User: The target is an N-acetyltransferase domain-containing protein: MTPRLEELTPANFDAAIGLRIRPDQEHAVEPVVQSLAEAYVHPAGVAWPRLIVDGDRPVGFLMAFLDIDWRGDGSVRRSGLWRLNIAAEEQGRGYGRFAVGSVADLIRRRGGRELYVTWHPGPDGPEEFYLRLGFLKNGETSGGQTVGVLAL

The starting nanobody, numbered sequentially along its chain, is: QVQLVESGGGLVQAGGSLRLSCAASGSTSSIILMGWYRQAPGKQRELVAVIITGGITYYADSVEGRSTISSDNAKNTVYLQLSSLKPEDTAVYYCNAYAKLPDGPLSFRNYWGQGTQVTVSS

Modelled complex:
């Protein structure tokens, strides 16, 4: 089975909210309900939330950001991966790579050439995951987080 | 910075009711979501209810129909009214606030209170 993305609907909303990550990741990964609150308070079209599904099984959640005003003054617009939650029992099966690839494809279709991501630095964070996918640290920080960029 | 102080926990008989309060102080205008989680001994912390800026609410299945989350913006306080309490509702209840930080467009932070014990006796 190939995983796919679904829009959030009344039918799948509880499944999205109910995704559980591993307990040791809870300090670094926001619950899905927080991500949906972020989407709600941003201008239309900025947040792109999706449920990740394999067959009938919800396995994760992602949220991309599209042309966000990075500095707050309109001078720099960036797109990338905002949130990524993979269910604890589904980790290590390539769904994170699928999620990044899906956001990359979306950005390319919109004419974009870069995919941004941020992550908390530290040994228990996702840095190795993003580096193995080809992200490069660009020397910036945002809210205390490392900024990574993937050329598309 | 946001500080959260919970109150209203205690011992209650099954079938009873309790009203939990969470007072927020500090940079409260940056909060976009407040909510309640609970953790029973030996279990993971679980969502109970949330209220999002604009008044949108969500309830976990385990408390739907038996709980109401509400806010008093003048007091920067969120309430959780629990009714028809069962022994399985026994847990430490934690207030949570999720706030926008000024130092990045993707920068948000969760804040947690110290927790308030709810014990439901049979």
């Amino acid at each position: 089975m190939t995983p796919r993305l679904e829009e959030l609907t009344p039918a799948n909303f509880d499944a999205a909210i109910g995704l559980r990550i591993r307990p040791d990741q809870e300090h670094a990964v926001e619950p899905v309900v927080q991500s949906l609150a972020e989407a709600y308070v941003h201008p239309a079209g900025v947040a792109w939330p999706r449920l990740i599904v394999d067959g009938d099984r919800p396995v994760g959640f992602l949220m991309a950001f599209l042309d966000i005003d990075w500095r707050g003054d309109g001078s720099v617009r960036r797109s990338g991966l905002w949130r990524l939650n993979i269910a604890a029992e589904e980790q290590g099966r390539g769904y994170g790579r699928f999620a990044v690839g899906s956001v990359a494809d979306l950005i390319r279709r919109r004419g974009g050439r870069e995919l941004y991501v941020t992550w908390h630095p530290g040994p228990d964070g996702p840095e190795e995951f993003y580096l193995r996918l080809g992200f490069l640290k660009n020397g910036e920080t945002s809210g205390g987080q490392t900024v990574g960029v993937l050329a598309l | 910075q946001v500080q959260l102080v919970e109150s209203g926990g205690g011992l209650v008989q099954a079938g009873g009711s309790l009203r939990l309060s969470c007072a927020a102080s500090g940079s409260t205008s940056s909060i976009i979501l407040m909510g309640w989680y609970r953790q029973a001994p030996g279990k993971q912390r679980e969502l109970v209810a949330v209220i999002i800026t604009g008044g949108i609410t969500y309830y976990a299945d385990s408390v739907e129909g038996r709980s109401t989350i509400s806010s008093d913006n003048a007091k920067n306080t969120v309430y959780l009214q629990l009714s028809s309490l069962k022994p399985e509702d026994t847990a430490v209840y934690y207030c949570n606030a999720y706030a926008k930080l000024p130092d990045g467009p993707l920068s948000f932070r969760n804040y947690w209170g110290q927790g308030t014990q709810v014990t439901v006796s049979s």

Reply: All structures and binding outcomes here are computed predictions, not measurements.

User: Do L33Y, Y98L and L106Y make the nanobody a better or a worse binder?

Reply: A far worse one, by prediction. In the parent, L33 touches target V33, Q34 and A37, Y98 hydrogen-bonds to target E38 and R83, and L106 nestles against target F65, W70 and W82. The mutant has no reliable pose, so the cause is unclear.

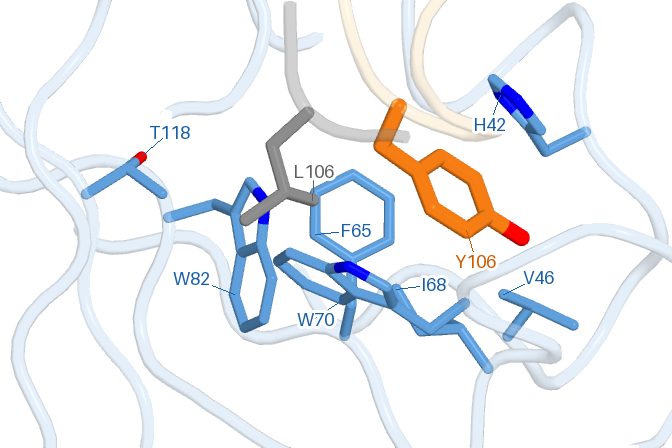
L106Y near target F65, W70 and W82, with the old side chain gray, the new orange and target residues blue. These views use one predicted model apiece and draw its polar contacts as dashes; the text counts only contacts that most of the models share.

User: Does the T53V, Y98L, D103E mutant enhance binding?

Reply: No, predicted binding is about the same, so the parent stays. L98 keeps tyrosine's packing against target Q34 and E38 but loses its hydrogen bonds. E103 gives up a backbone hydrogen bond to target G143, and V53 only grazes target Y40 and V41.

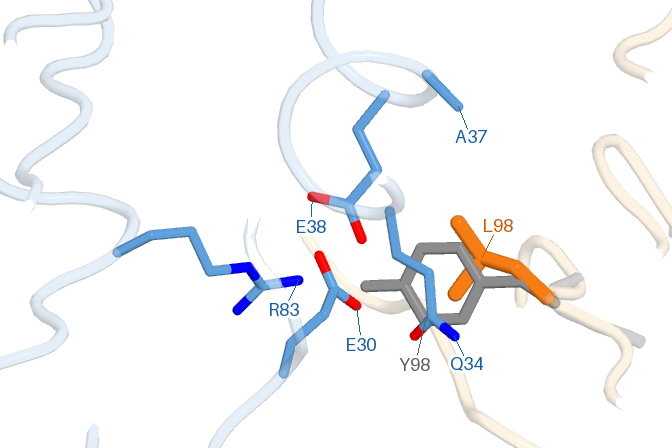
Y98L beside target E30, Q34, E38 and R83.

User: Is combining L33Q, Y58E and F108K favourable?

Reply: No, it is predicted to be highly unfavourable, with no dependable placement. The parent's Y58 rests on target F13 and I17 and hydrogen-bonds to D14, while its F108 meets target E38 and H42. Polar replacements may sacrifice packing, and E58 might repel target D14.

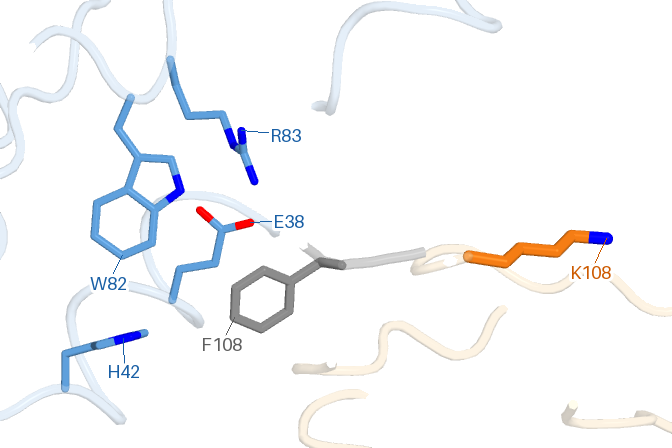
F108K laid onto the parent's pose, near target E38 and H42.

User: Is the binder better or worse with V50A, P105S and L106F?

Reply: Worse, as modelled. The smaller A50 nearly loses target V33. S105 trades proline's packing on target W70 for a hydrogen bond to the D69 backbone, while F106 adds target I68 to leucine's contacts. Binder Y58 and N96 also lose hydrogen bonds, and no single substitution can be blamed.

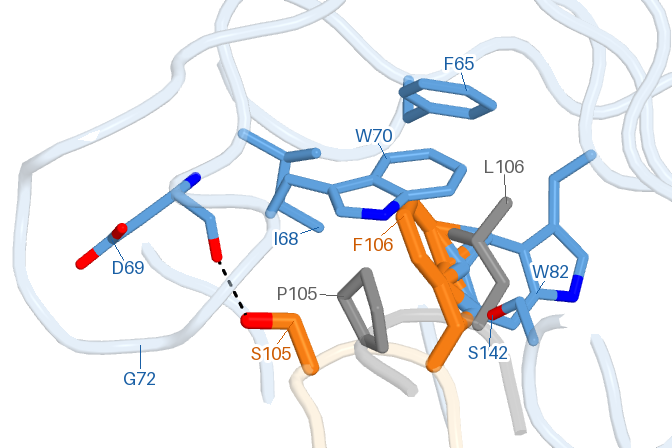
L106F and P105S among target F65, I68, D69 and W70.

User: Do L33N, L106F and N110R enhance binding?

Reply: No, they sharply reduce predicted binding. The parent's N110 hydrogen-bonds to target E30 and Q34, an arrangement the longer arginine may not preserve, and position 33 turns polar. Without a trustworthy pose, the explanation stays uncertain.

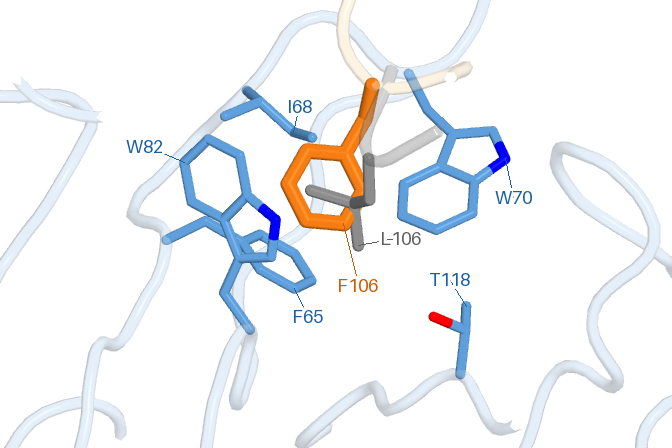
L106F near target F65, W70 and W82.

User: Is F108Y a favourable substitution?

Reply: Yes, it is predicted to be highly favourable, and this mutant becomes the parent. The ring still lies against target E38 but no longer against H42. Target R83 now hydrogen-bonds to the binder's L106 backbone instead of Y98. A hydroxyl plausibly suits these polar surroundings, though the contacts do not explain so large a gain.

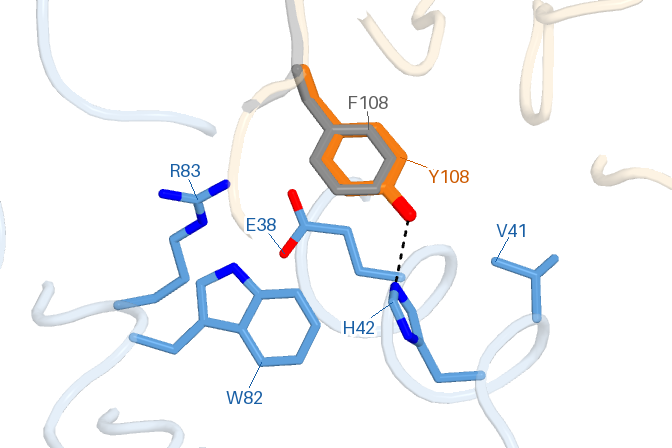
F108Y beside target E38, H42, W82 and R83.

User: Do L33I, Y58N and P105W give a better or a worse binder?

Reply: A much worse one is predicted, with no credible pose. The parent's P105 sits against target W70, where tryptophan may be too bulky, and N58 lacks the ring that covers target F13 and I17. These effects cannot be separated.

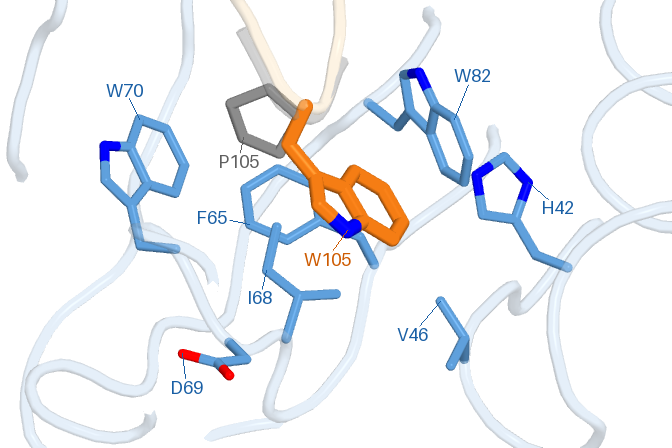
P105W near target I68, D69 and W70.

User: Does the Y58I, L106W, Y108D mutant enhance binding?

Reply: No, computed binding falls steeply. I58 retains target F13 but loses D14 and I17. W106 keeps leucine's aromatic neighbours without the backbone bond to target R83. D108 forms a salt bridge with that arginine but lies near target E30 and E38, which probably repel it.

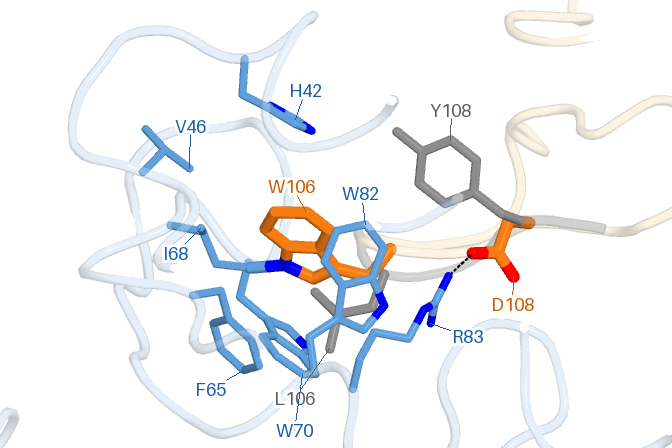
L106W and Y108D among target F65, W70, W82 and R83.

User: Are I32F, V50L and Y58F favourable together?

Reply: No, the prediction is strongly unfavourable. F32 and L50 keep their predecessors' partners, but F58, lacking the hydroxyl, loses target D14 and I17. Binder L33 also leaves target V33 and A37, perhaps displaced by the larger side chains.

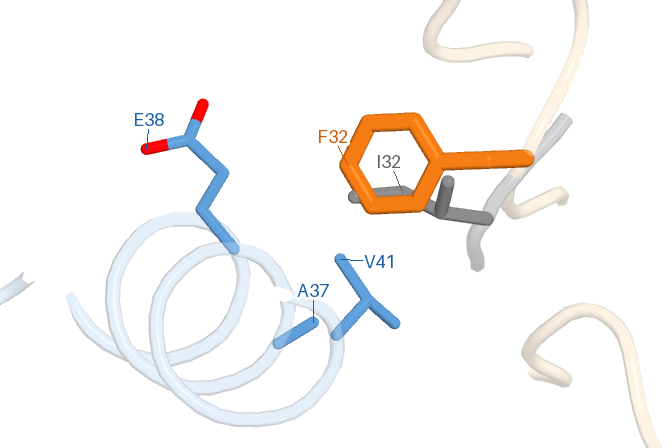
I32F against target A37, E38 and V41.

User: Is the binder better or worse with I52Y, L106V and Y108N?

Reply: Far worse in the prediction, which cannot place it reliably. Tyrosine may crowd target A37, where binder I52 sits, while the shorter V106 and N108 may lose packing against the target's aromatic cluster and E38.

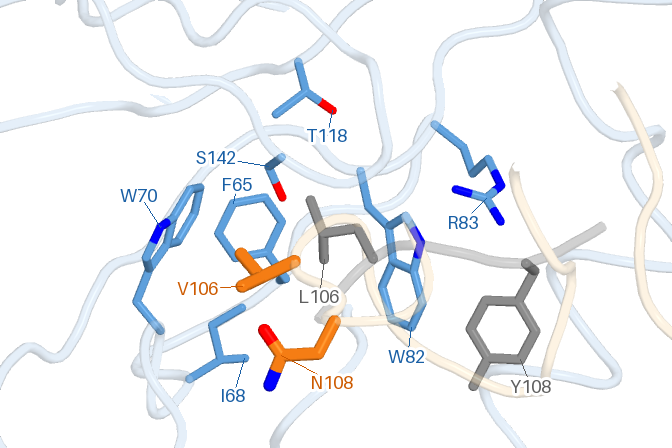
L106V and Y108N near target F65, W82 and R83.

User: Does L106D alone enhance binding?

Reply: No, it reduces predicted binding. Aspartate keeps target W82 and R83 and gains hydrogen bonds to T118, S142 and Q145, but loses F65 and W70. The new bonds apparently cannot repay the lost hydrophobic packing and the cost of burying a charge.

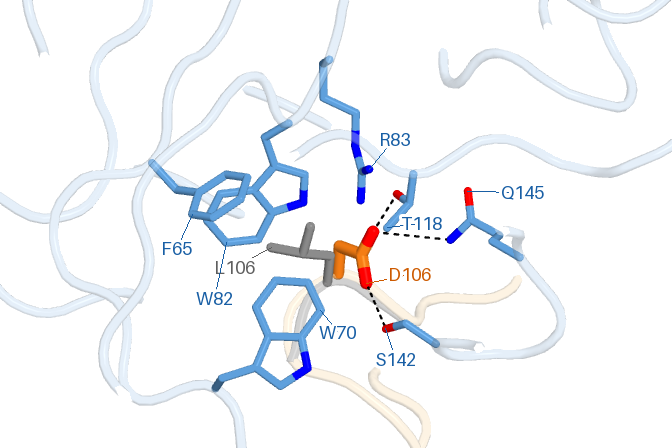
L106D among target W82, T118, S142 and Q145.

User: Are T53V, Y98L and D103E favourable now that the parent carries Y108?

Reply: Yes, they are predicted to be favourable, and this mutant becomes the parent. Again V53 only brushes the target, L98 drops the hydrogen bond to target E38, and E103 drops that to target G143. This time binder P105 and L106 gain contact with target I68, and the L106 backbone bond moves from target R83 to W82. The set's value seems to depend on Y108, perhaps through how CDR3 settles.

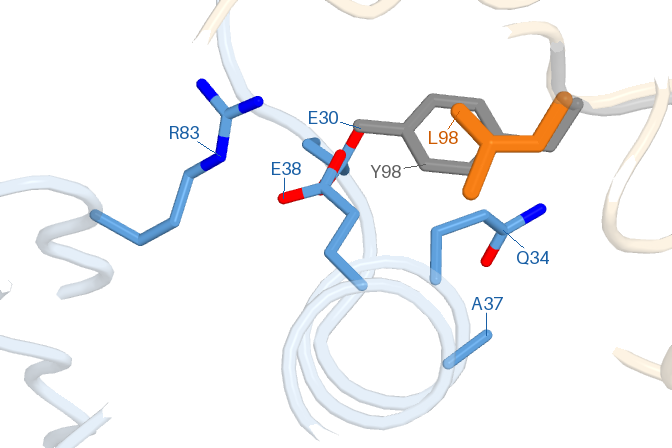
Y98L beside target Q34, E38 and R83.

User: Does L98P make a better or a worse binder?

Reply: A far worse one, as computed. Proline keeps target Q34 but loses E38. Binder Y37 and N96 lose their hydrogen bonds to target Q34, and binder Y108 leaves target W82, suggesting that proline's constrained backbone distorts the base of CDR3.

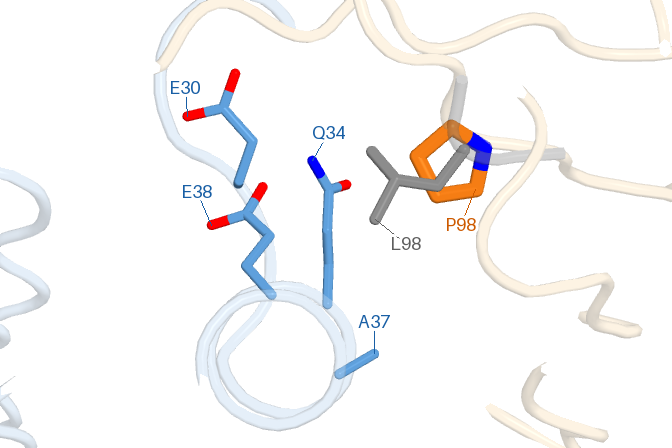
L98P near target Q34 and E38.

User: Do V50Y, P105K and L106F enhance binding?

Reply: No, expected binding drops greatly, and no convincing pose emerges. The parent's V50 meets target V33, while its P105 and L106 share target I68. Larger or charged residues may fit these nonpolar spots poorly.

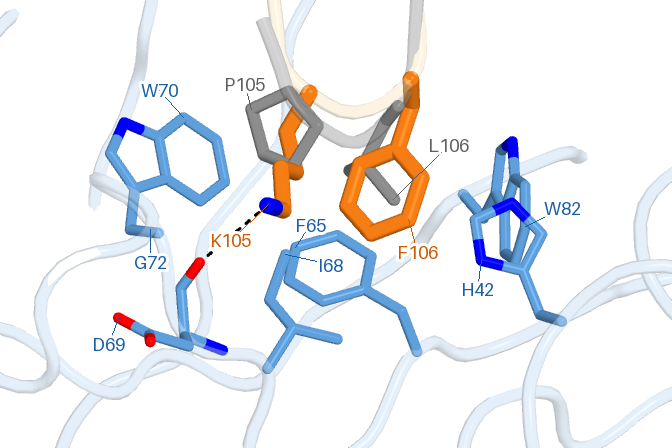
L106F and P105K near target F65, I68 and W70.

User: Is the L33T, Y58G, Y108R combination favourable?

Reply: No, it is modelled as very unfavourable, and its placement is uncertain. The parent's Y108 lies against target E38 and W82 and hydrogen-bonds to H42. Arginine may not reproduce that fit, and G58 has no side chain to offer target F13 and I17.

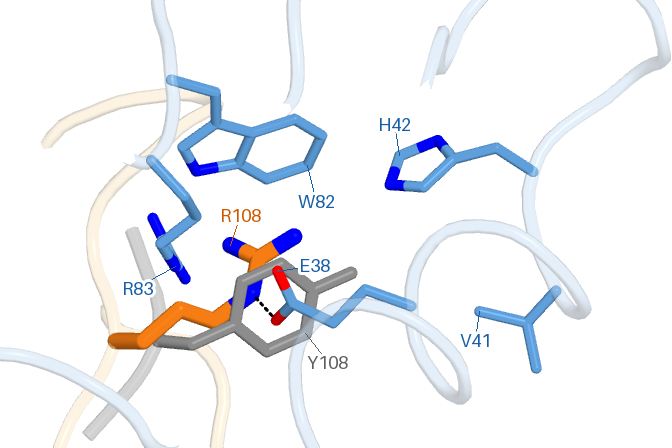
Y108R beside target E38, H42 and W82.

User: Is the binder better or worse with L98H?

Reply: Neither; predicted binding is comparable, and the parent stays. Histidine keeps leucine's contact with target Q34 and hydrogen-bonds to E30 and E38, but binder N110 loses its bond to target E30 and binder L106 leaves target I68. Gains and losses may cancel.

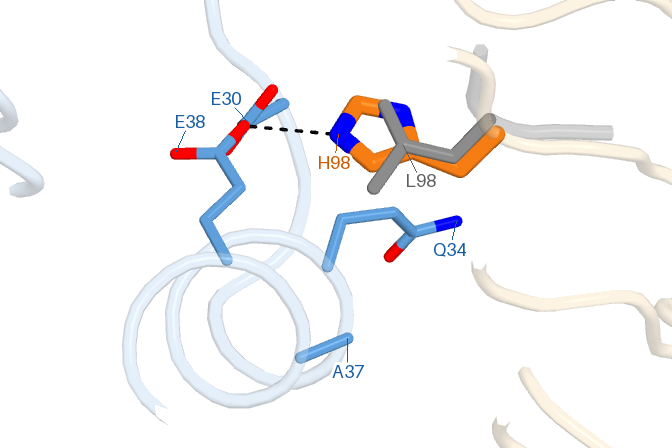
L98H beside target E30, Q34 and E38.

User: Which design is best overall?

Reply: The one carrying T53V, Y98L, D103E and F108Y, predicted to bind far better than the start: QVQLVESGGGLVQAGGSLRLSCAASGSTSSIILMGWYRQAPGKQRELVAVIIVGGITYYADSVEGRSTISSDNAKNTVYLQLSSLKPEDTAVYYCNALAKLPEGPLSYRNYWGQGTQVTVSS

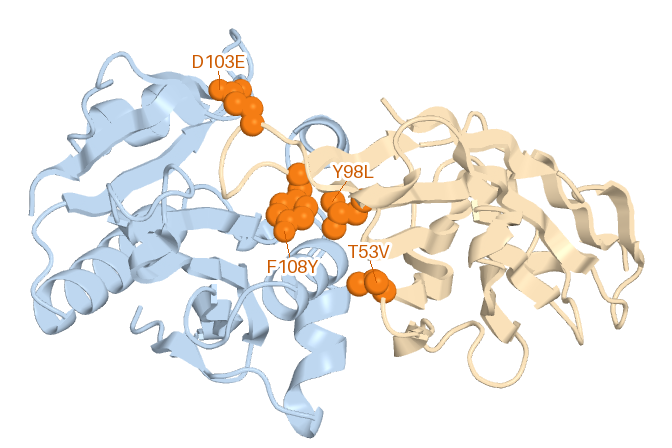
The whole final complex, with the target pale blue, the binder pale orange and the substituted side chains as orange spheres.

User: What does this target want from a binder?

Reply: In CDR3, the predictions favour tyrosine at 108, against target E38, H42 and W82, and P105 and L106 on the target's hydrophobic patch of F65, I68, W70 and W82. Binder position 98 accepts leucine or histidine, while polar Y37, N96 and N110 hydrogen-bond to target Q34.

Elsewhere they favour keeping aliphatic I32, L33, V50 and I52 along the target helix from V33 to V41, and binder Y58 against target F13, D14 and I17, although these positions change only in combinations. They disfavour proline at 98, aspartate at 106 and, less certainly, aromatic residues at 106 or a charge at 108.